Side-chain substitutions in a minibinder against a Trm112p-like protein

The target is the Trm112p-like protein from Nosema.

Target sequence: MKPFLLGILKCKHCPFTSQLDLEVEEVKELDECFSLDVMKKEEIIRKIVKGFKINEFTEEDIKEYLERDNEKVSKLLFGTDVVKGRVTCMDCKVVYPIEDSILDTVDTK

Starting binder sequence: SLVRRKIRRRINRNLEAMIMHPREFVREVIKKYGVSRKEVVELIREVFEENFGEEITEFLIKEIKKRLN

Computed backbone of the complex, before any changes:
Amino acid sequence: MKPFLLGILKCKHCPFTSQLDLEVEEVKELDECFSLDVMKKEEIIRKIVKGFKINEFTEEDIKEYLERDNEKVSKLLFGTDVVKGRVTCMDCKVVYPIEDSILDTVDTK
Amino acid sequence: SLVRRKIRRRINRNLEAMIMHPREFVREVIKKYGVSRKEVVELIREVFEENFGEEITEFLIKEIKKRLN
């Protein structure tokens, strides 16, 4: 599961966009060959940063990404793969597992 | 229909792959289930709306359609 998905995913049980929390058990690095223009929104980037609990990005890193590009932000969004972990909706507390790099949103019960 | 349910489940389990590699994914679904490209795109739209909401879905569908041509 790539971090960009955390920024656009909504909880299926909530009628509104909610904050998602990510717990990482295993990650791997990828060769980055992908980007989405939809990621050029501050609200989406901040949602990802909050969900990952990332402290390494400065306000300048985020500003550079939004205006042009930033290697640290792009590498997180598209060059990182969460192999094992879970995504939790902070409103309804439903858990969506990540196994073998696949986020499963179909059967969480 | 059962075929429609199976395709929707496959899309739900492969959201990232659909976004990143839509041509390959759509070809595999058409081949396996014998459905039209139009029907697959409509099912993708439905599943994406459930997972991303309307605004993000419309952007993604436009990008997918460009890549399918």

All structures and outcomes described here are computed predictions, and none has been tested by experiment.

The first variant, L15W, replaces the binder's Leu15, a helix 1 residue that only grazes the target's Leu9 and Thr105. Predicted binding falls far short of that of the starting design. The variant has no reliable pose on the target, which suggests that there is too little room here for an indole ring.

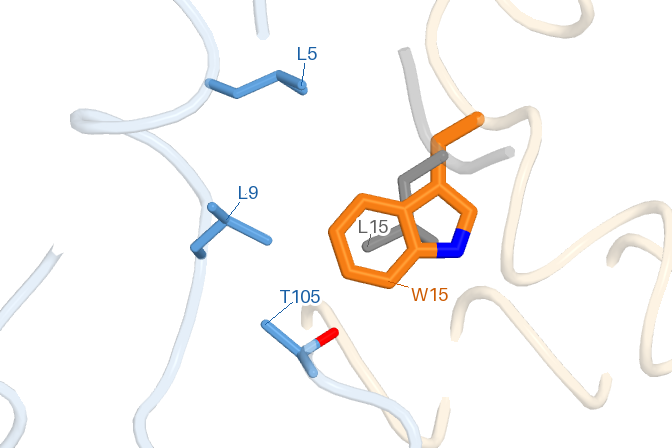
L15W beside the target's Leu5, Leu9 and Thr105, with the old side chain in gray, the new one in orange and target residues in blue. Throughout, dashed lines are the polar contacts of just the one model drawn; the description keeps to bonds found in a majority of the models.

M20Y/F52D alters two hydrophobic binder residues: Met20 in helix 1, which lies against the target's Lys2, Phe4 and Phe34, and Phe52 in helix 3, which rests on its Leu5, Ile8 and Leu9. The pair makes predicted binding much weaker. No dependable complex emerges. Burying a carboxylate among aliphatic side chains is probably costly, although Tyr20 may share the blame.

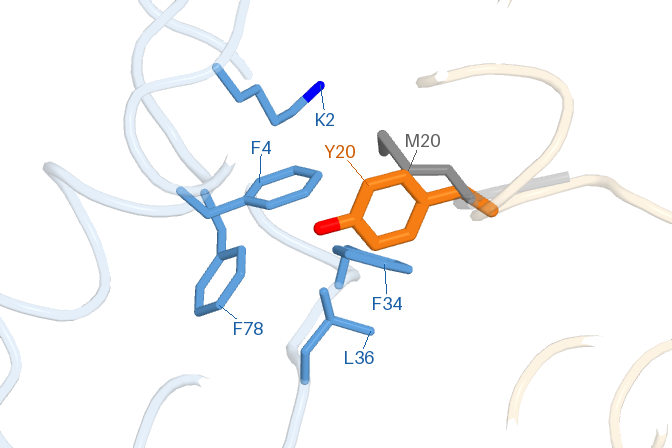
M20Y, with the variant laid onto the earlier pose, near the target's Lys2, Phe4 and Phe34.

E16Y/I19R changes two helix 1 positions. Glu16 touches the target's Met1, Lys2 and Phe4, making a salt bridge to Lys2 and a hydrogen bond to its backbone, while Ile19 meets the target's Phe4 and Leu36. We would expect this variant to bind far more weakly than the starting design. Its placement is uncertain. Removing the acid and pushing a charge into a nonpolar patch could each be responsible.

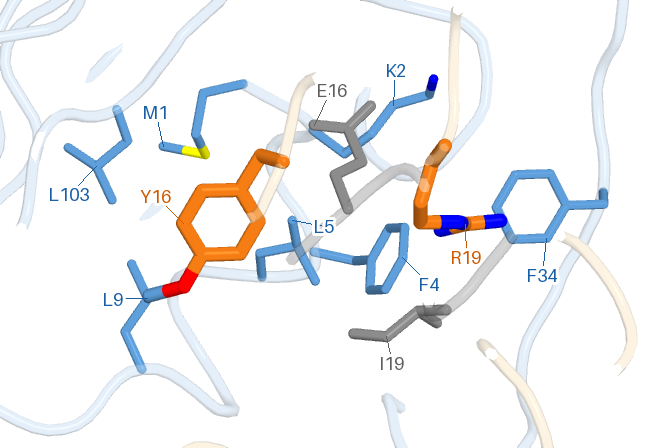
E16Y/I19R with the target's Met1, Lys2, Phe4 and Leu5.

F52H changes only the binder ring that covers the target's Leu5, Ile8 and Leu9. Carrying it, the binder forms a much weaker modelled interaction than the starting design does. There is no convincing pose, so aromaticity alone seems insufficient: imidazole is probably too small and polar for this surface.

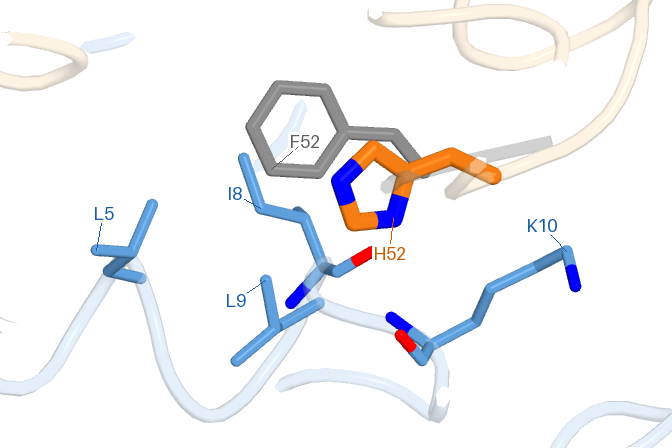
F52H, with the variant laid onto the earlier pose, beside the target's Leu5, Ile8 and Leu9.

F52Y adds a hydroxyl to that same ring over the target's Leu5, Ile8 and Leu9. Judged against the starting design, the predicted hold is neither firmer nor looser. Tyr52 keeps all three contacts, while the binder's Ile19, Met20 and His21 newly reach the target's Phe34, Phe78 and Glu32, respectively. A six-membered aromatic ring appears to be what suits this site. Phe52 is retained.

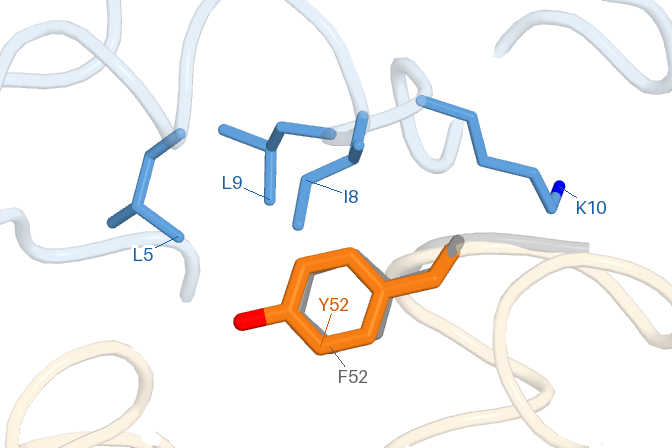
F52Y with the target's Leu5, Ile8, Leu9 and Lys10.

M20Q puts an amide in place of the methionine lying against the target's Lys2, Phe4 and Phe34. The binder is predicted to remain about as able to bind. Gln20 gives up Phe4, still touches the other two and hydrogen-bonds to Lys2, while the binder's Asn12 and Ile19 gain contact with the target's Thr105 and Phe34. Polar bonding may offset the lost packing, and Met20 stays.

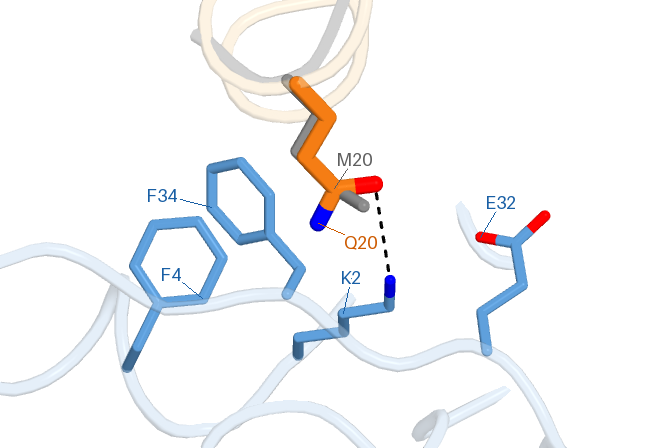
M20Q with the target's Lys2, Phe4, Glu32 and Phe34.

H21K replaces a binder loop residue that has no persistent contact with the target. Predicted binding surpasses that of the starting design. Lys21 just reaches the target's Glu32, and the binder's Leu60 now meets the target's Leu36. A long, positive side chain plausibly complements the acid, though so light a contact is an incomplete explanation. This variant becomes the best design so far.

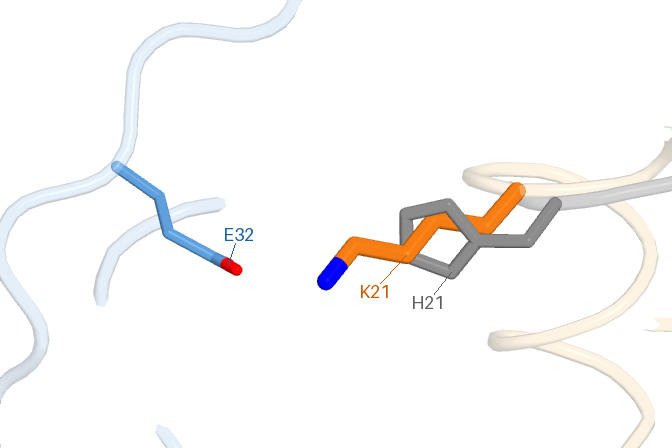
H21K and the target's Glu32.

E16D/I56F shortens Glu16, which in this design touches the target's Met1 and Phe4 and sits near its like-charged Asp81, and enlarges Ile56 in helix 4, which touches the target's Ile8. Together they make predicted binding stronger. Asp16, still near Asp81, lies against the target's Lys2, Phe4 and Leu5, with a salt bridge to Lys2 and a hydrogen bond to its backbone. Phe56 spans the target's Ile8, Val38 and Ile44. Better polar pairing and fuller hydrophobic coverage may both contribute, and both substitutions are carried forward.

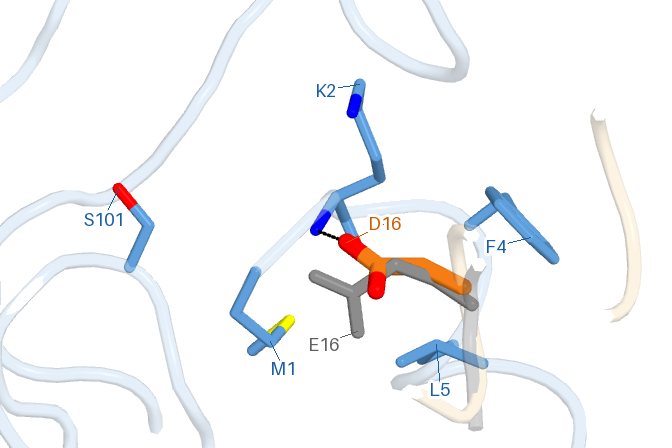
E16D with the target's Met1, Lys2, Phe4 and Leu5.

R67A truncates a helix 4 arginine that leans on the target's Phe34 and hydrogen-bonds to the backbone of its Ser35. We would expect binding on par with the best design so far. Ala67 makes no lasting contact, so these interactions seem dispensable, perhaps because tethering a flexible arginine costs about what it gains. The substitution is not adopted.

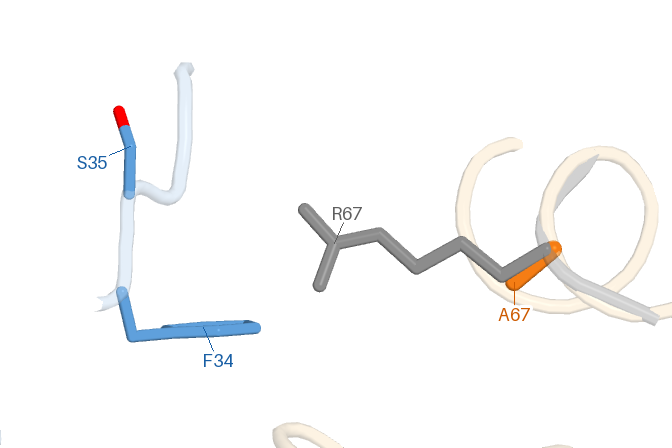
R67A with the target's Phe34 and Ser35.

A17R/F59M changes Ala17 in helix 1, which makes no regular target contact, and Phe59 in helix 4, which rests on the target's Asp37 and Val38. The modelled interaction is stronger than that of the best design so far. Arg17 also stays clear of the target, whereas Met59 lies along the target's Lys41. The binder's Leu60 gains the target's Val38, and its Glu63 touches the target's Asp37 and hydrogen-bonds to that backbone, although Asp16 loses its salt bridge. Flexible methionine may let helix 4 settle more closely, but an effect of Arg17 cannot be excluded. Both are kept.

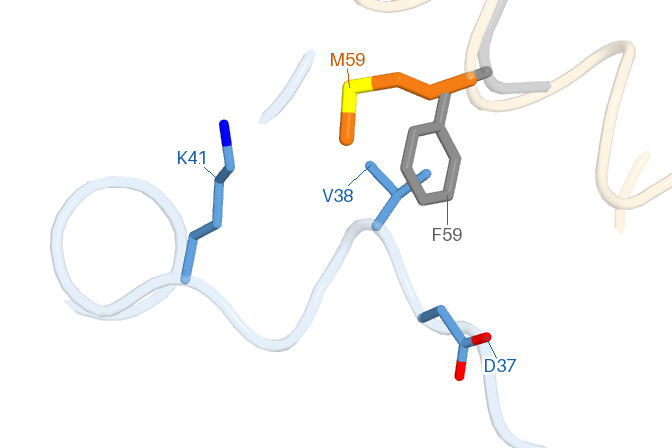
F59M with the target's Asp37, Val38 and Lys41.

I19A/N51G strips back Ile19, which contacts the target's Phe4 and Leu36, and Asn51 in helix 3, which hydrogen-bonds to the target's Thr105 and, backbone to backbone, to its Lys10. The predicted hold is far looser than that of the best design so far. No trustworthy pose is found. Alanine may leave a cavity and glycine may loosen the helix, but the two effects cannot be separated.

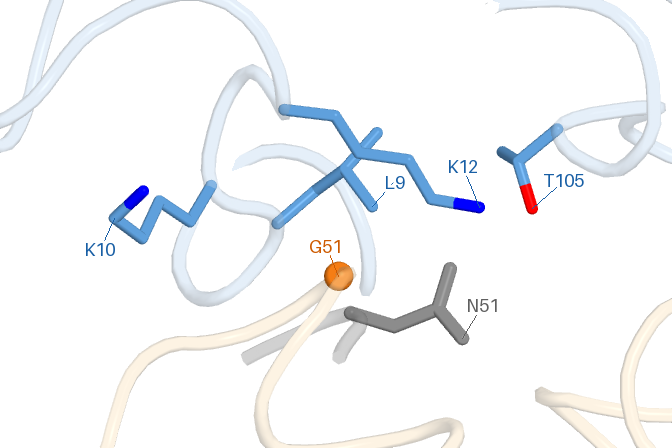
N51G with the target's Leu9, Lys10, Lys12 and Thr105.

L15S/E63W replaces Leu15, now against the target's Leu5, and Glu63 in helix 4, which touches the target's Leu36 and Asp37 and hydrogen-bonds to the backbone of its Asp37 and Val38. The binder is predicted to be much less able to bind. Neither new residue keeps a stable contact, and the binder's Asn12 and Met20 lose the target's Thr105 and Phe78. Serine is probably too small to reach Leu5, and tryptophan cannot accept hydrogen bonds as a carboxylate does, so either could be the cause.

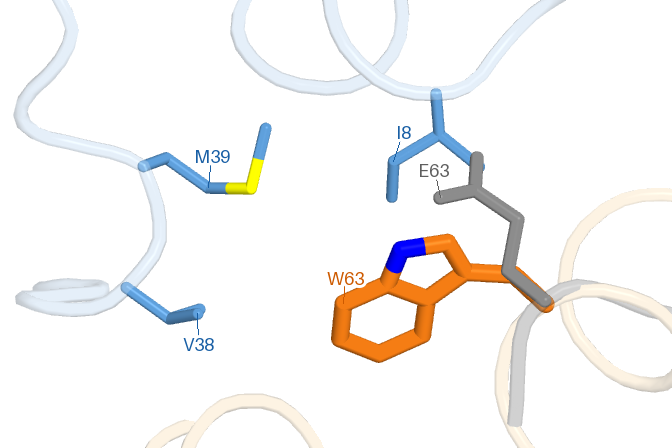
E63W, with the old binder laid onto the new pose, near the target's Ile8, Val38 and Met39.

N12S/N51Q exchanges two binder asparagines, in helices 1 and 3, that both hydrogen-bond to the target's Thr105. Predicted binding resembles that of the best design so far. Ser12 loses its bond and merely brushes the target's Leu103, and the binder's Leu60 leaves the target's Val38. Gln51, however, preserves the bonds to the target's Lys10 and Thr105 and also packs against the latter. One amide may be enough here. Neither substitution is kept.

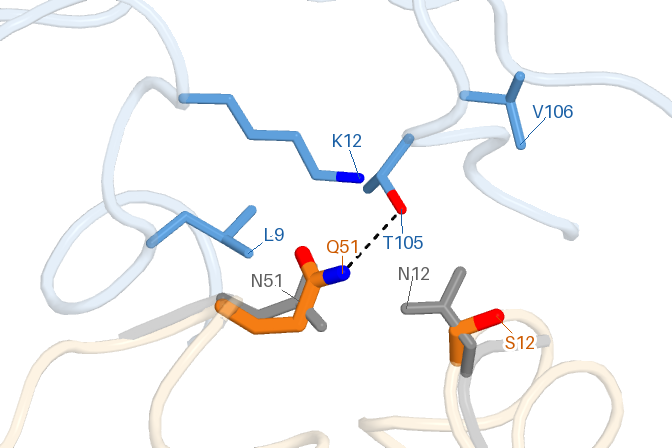
N12S/N51Q with the target's Leu9, Lys12, Thr105 and Val106.

L15I swaps the leucine resting on the target's Leu5 for its isomer. This makes predicted binding weaker. Ile15 still touches Leu5, but the binder's Lys21 loses a salt bridge it has by now formed with the target's Glu32, and its Leu60 loses the target's Val38. Branching closer to the backbone may shift the binder. Together with the tryptophan result, this suggests a site sensitive to shape, and Leu15 remains.

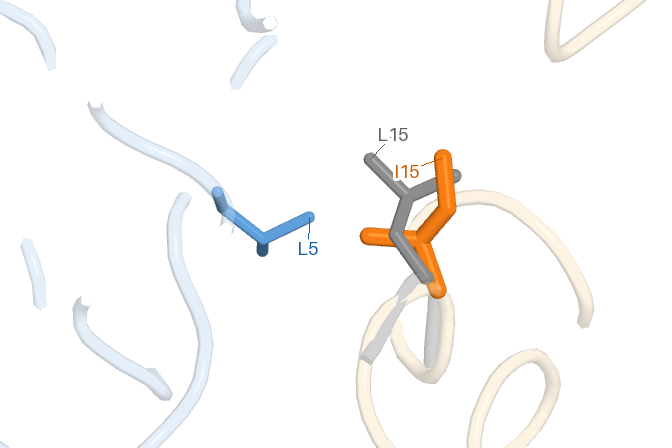
L15I and the target's Leu5.

R8Q removes the charge from a helix 1 residue that does not consistently touch the target. We would expect binding comparable to that of the best design so far. Gln8 is equally detached, so the position probably matters little to the interface, and Arg8 is left in place.

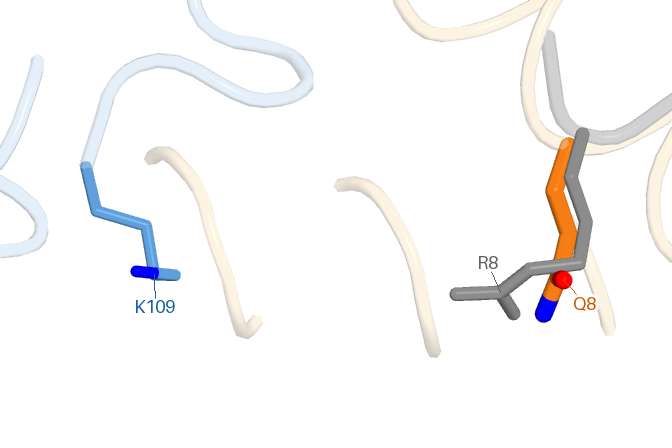
R8Q and the target's Lys109.

I19L/R67E alters Ile19, against the target's Phe4 and Leu36, and Arg67, against its Phe34 and Ser35. The modelled interaction is far weaker than that of the best design so far. Leu19 keeps only Phe4, and Glu67 makes no sustained contact. The binder's Met20, Leu60 and Glu63 lose the target's Phe78, Val38 and Leu36, respectively, although its Arg13 gains a salt bridge to the target's Asp104. Since alanine is tolerated at position 67, losing arginine is an unlikely cause by itself. Leucine's shape or repulsion between Glu67 and target acids is more plausible.

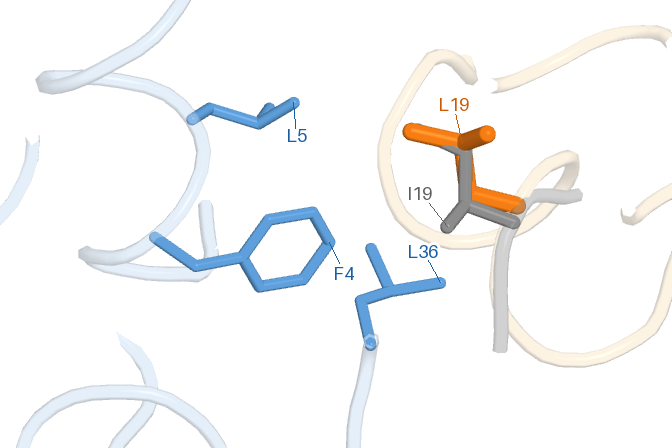
I19L with the target's Phe4, Leu5 and Leu36.

D16E restores the original glutamate where Asp16 contacts the target's Lys2, Phe4 and Leu5 and hydrogen-bonds to the Lys2 backbone. Judged against the best design so far, the predicted hold is looser. Glu16 keeps these contacts and adds the target's Met1, yet the binder's Lys21 and Leu60 lose the target's Glu32 and Val38. Because this substitution stands alone, it supports a benefit from aspartate itself, whose shorter reach may seat the whole binder better.

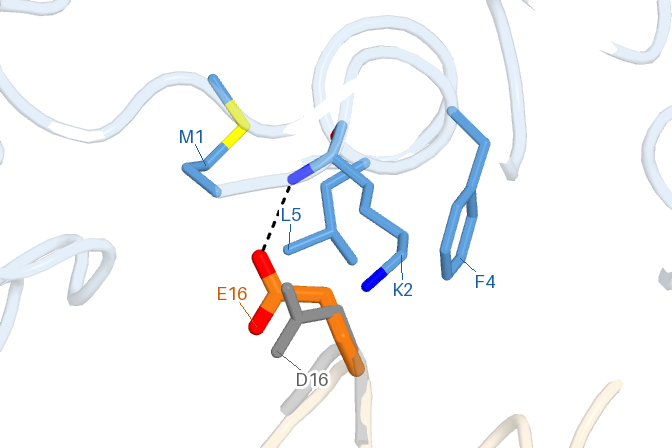
D16E with the target's Met1, Lys2, Phe4 and Leu5.

The best design overall carries E16D/A17R/H21K/I56F/F59M. It is predicted to bind far better than the starting design, with a confidently modelled interface.

Final binder sequence: SLVRRKIRRRINRNLDRMIMKPREFVREVIKKYGVSRKEVVELIREVFEENFGEEFTEMLIKEIKKRLN

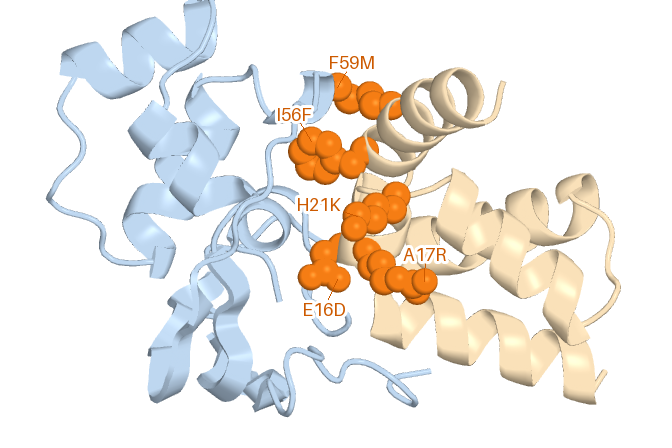
The final complex, with the target in pale blue, the binder in pale orange and side chains that differ from the start as orange spheres.

The predictions favor a binder that covers the target's Phe4, Leu5, Ile8, Leu9, Leu36 and Val38 with well-fitted hydrophobic side chains. On the binder, this means leucine at position 15 and phenylalanine or tyrosine at 52, supported by Leu60. Ile19, Phe56 and Met59 also appear suitable, although each was tested only alongside another substitution.

Around this core, the predictions favor aspartate at binder position 16, bonded to the target's Lys2 backbone, and lysine at 21, facing the target's Glu32. An amide at 51 for the target's Thr105 and glutamate at 63 for its Asp37 and Val38 backbone seem worth keeping. Binder positions 8, 12, 20 and 67 tolerate at least some change. The substitutions to avoid are a bulky or β-branched residue at 15, a small polar residue at 52 and a longer acid at 16. Any change at 19 calls for caution, since every variant containing one is predicted to bind far more weakly.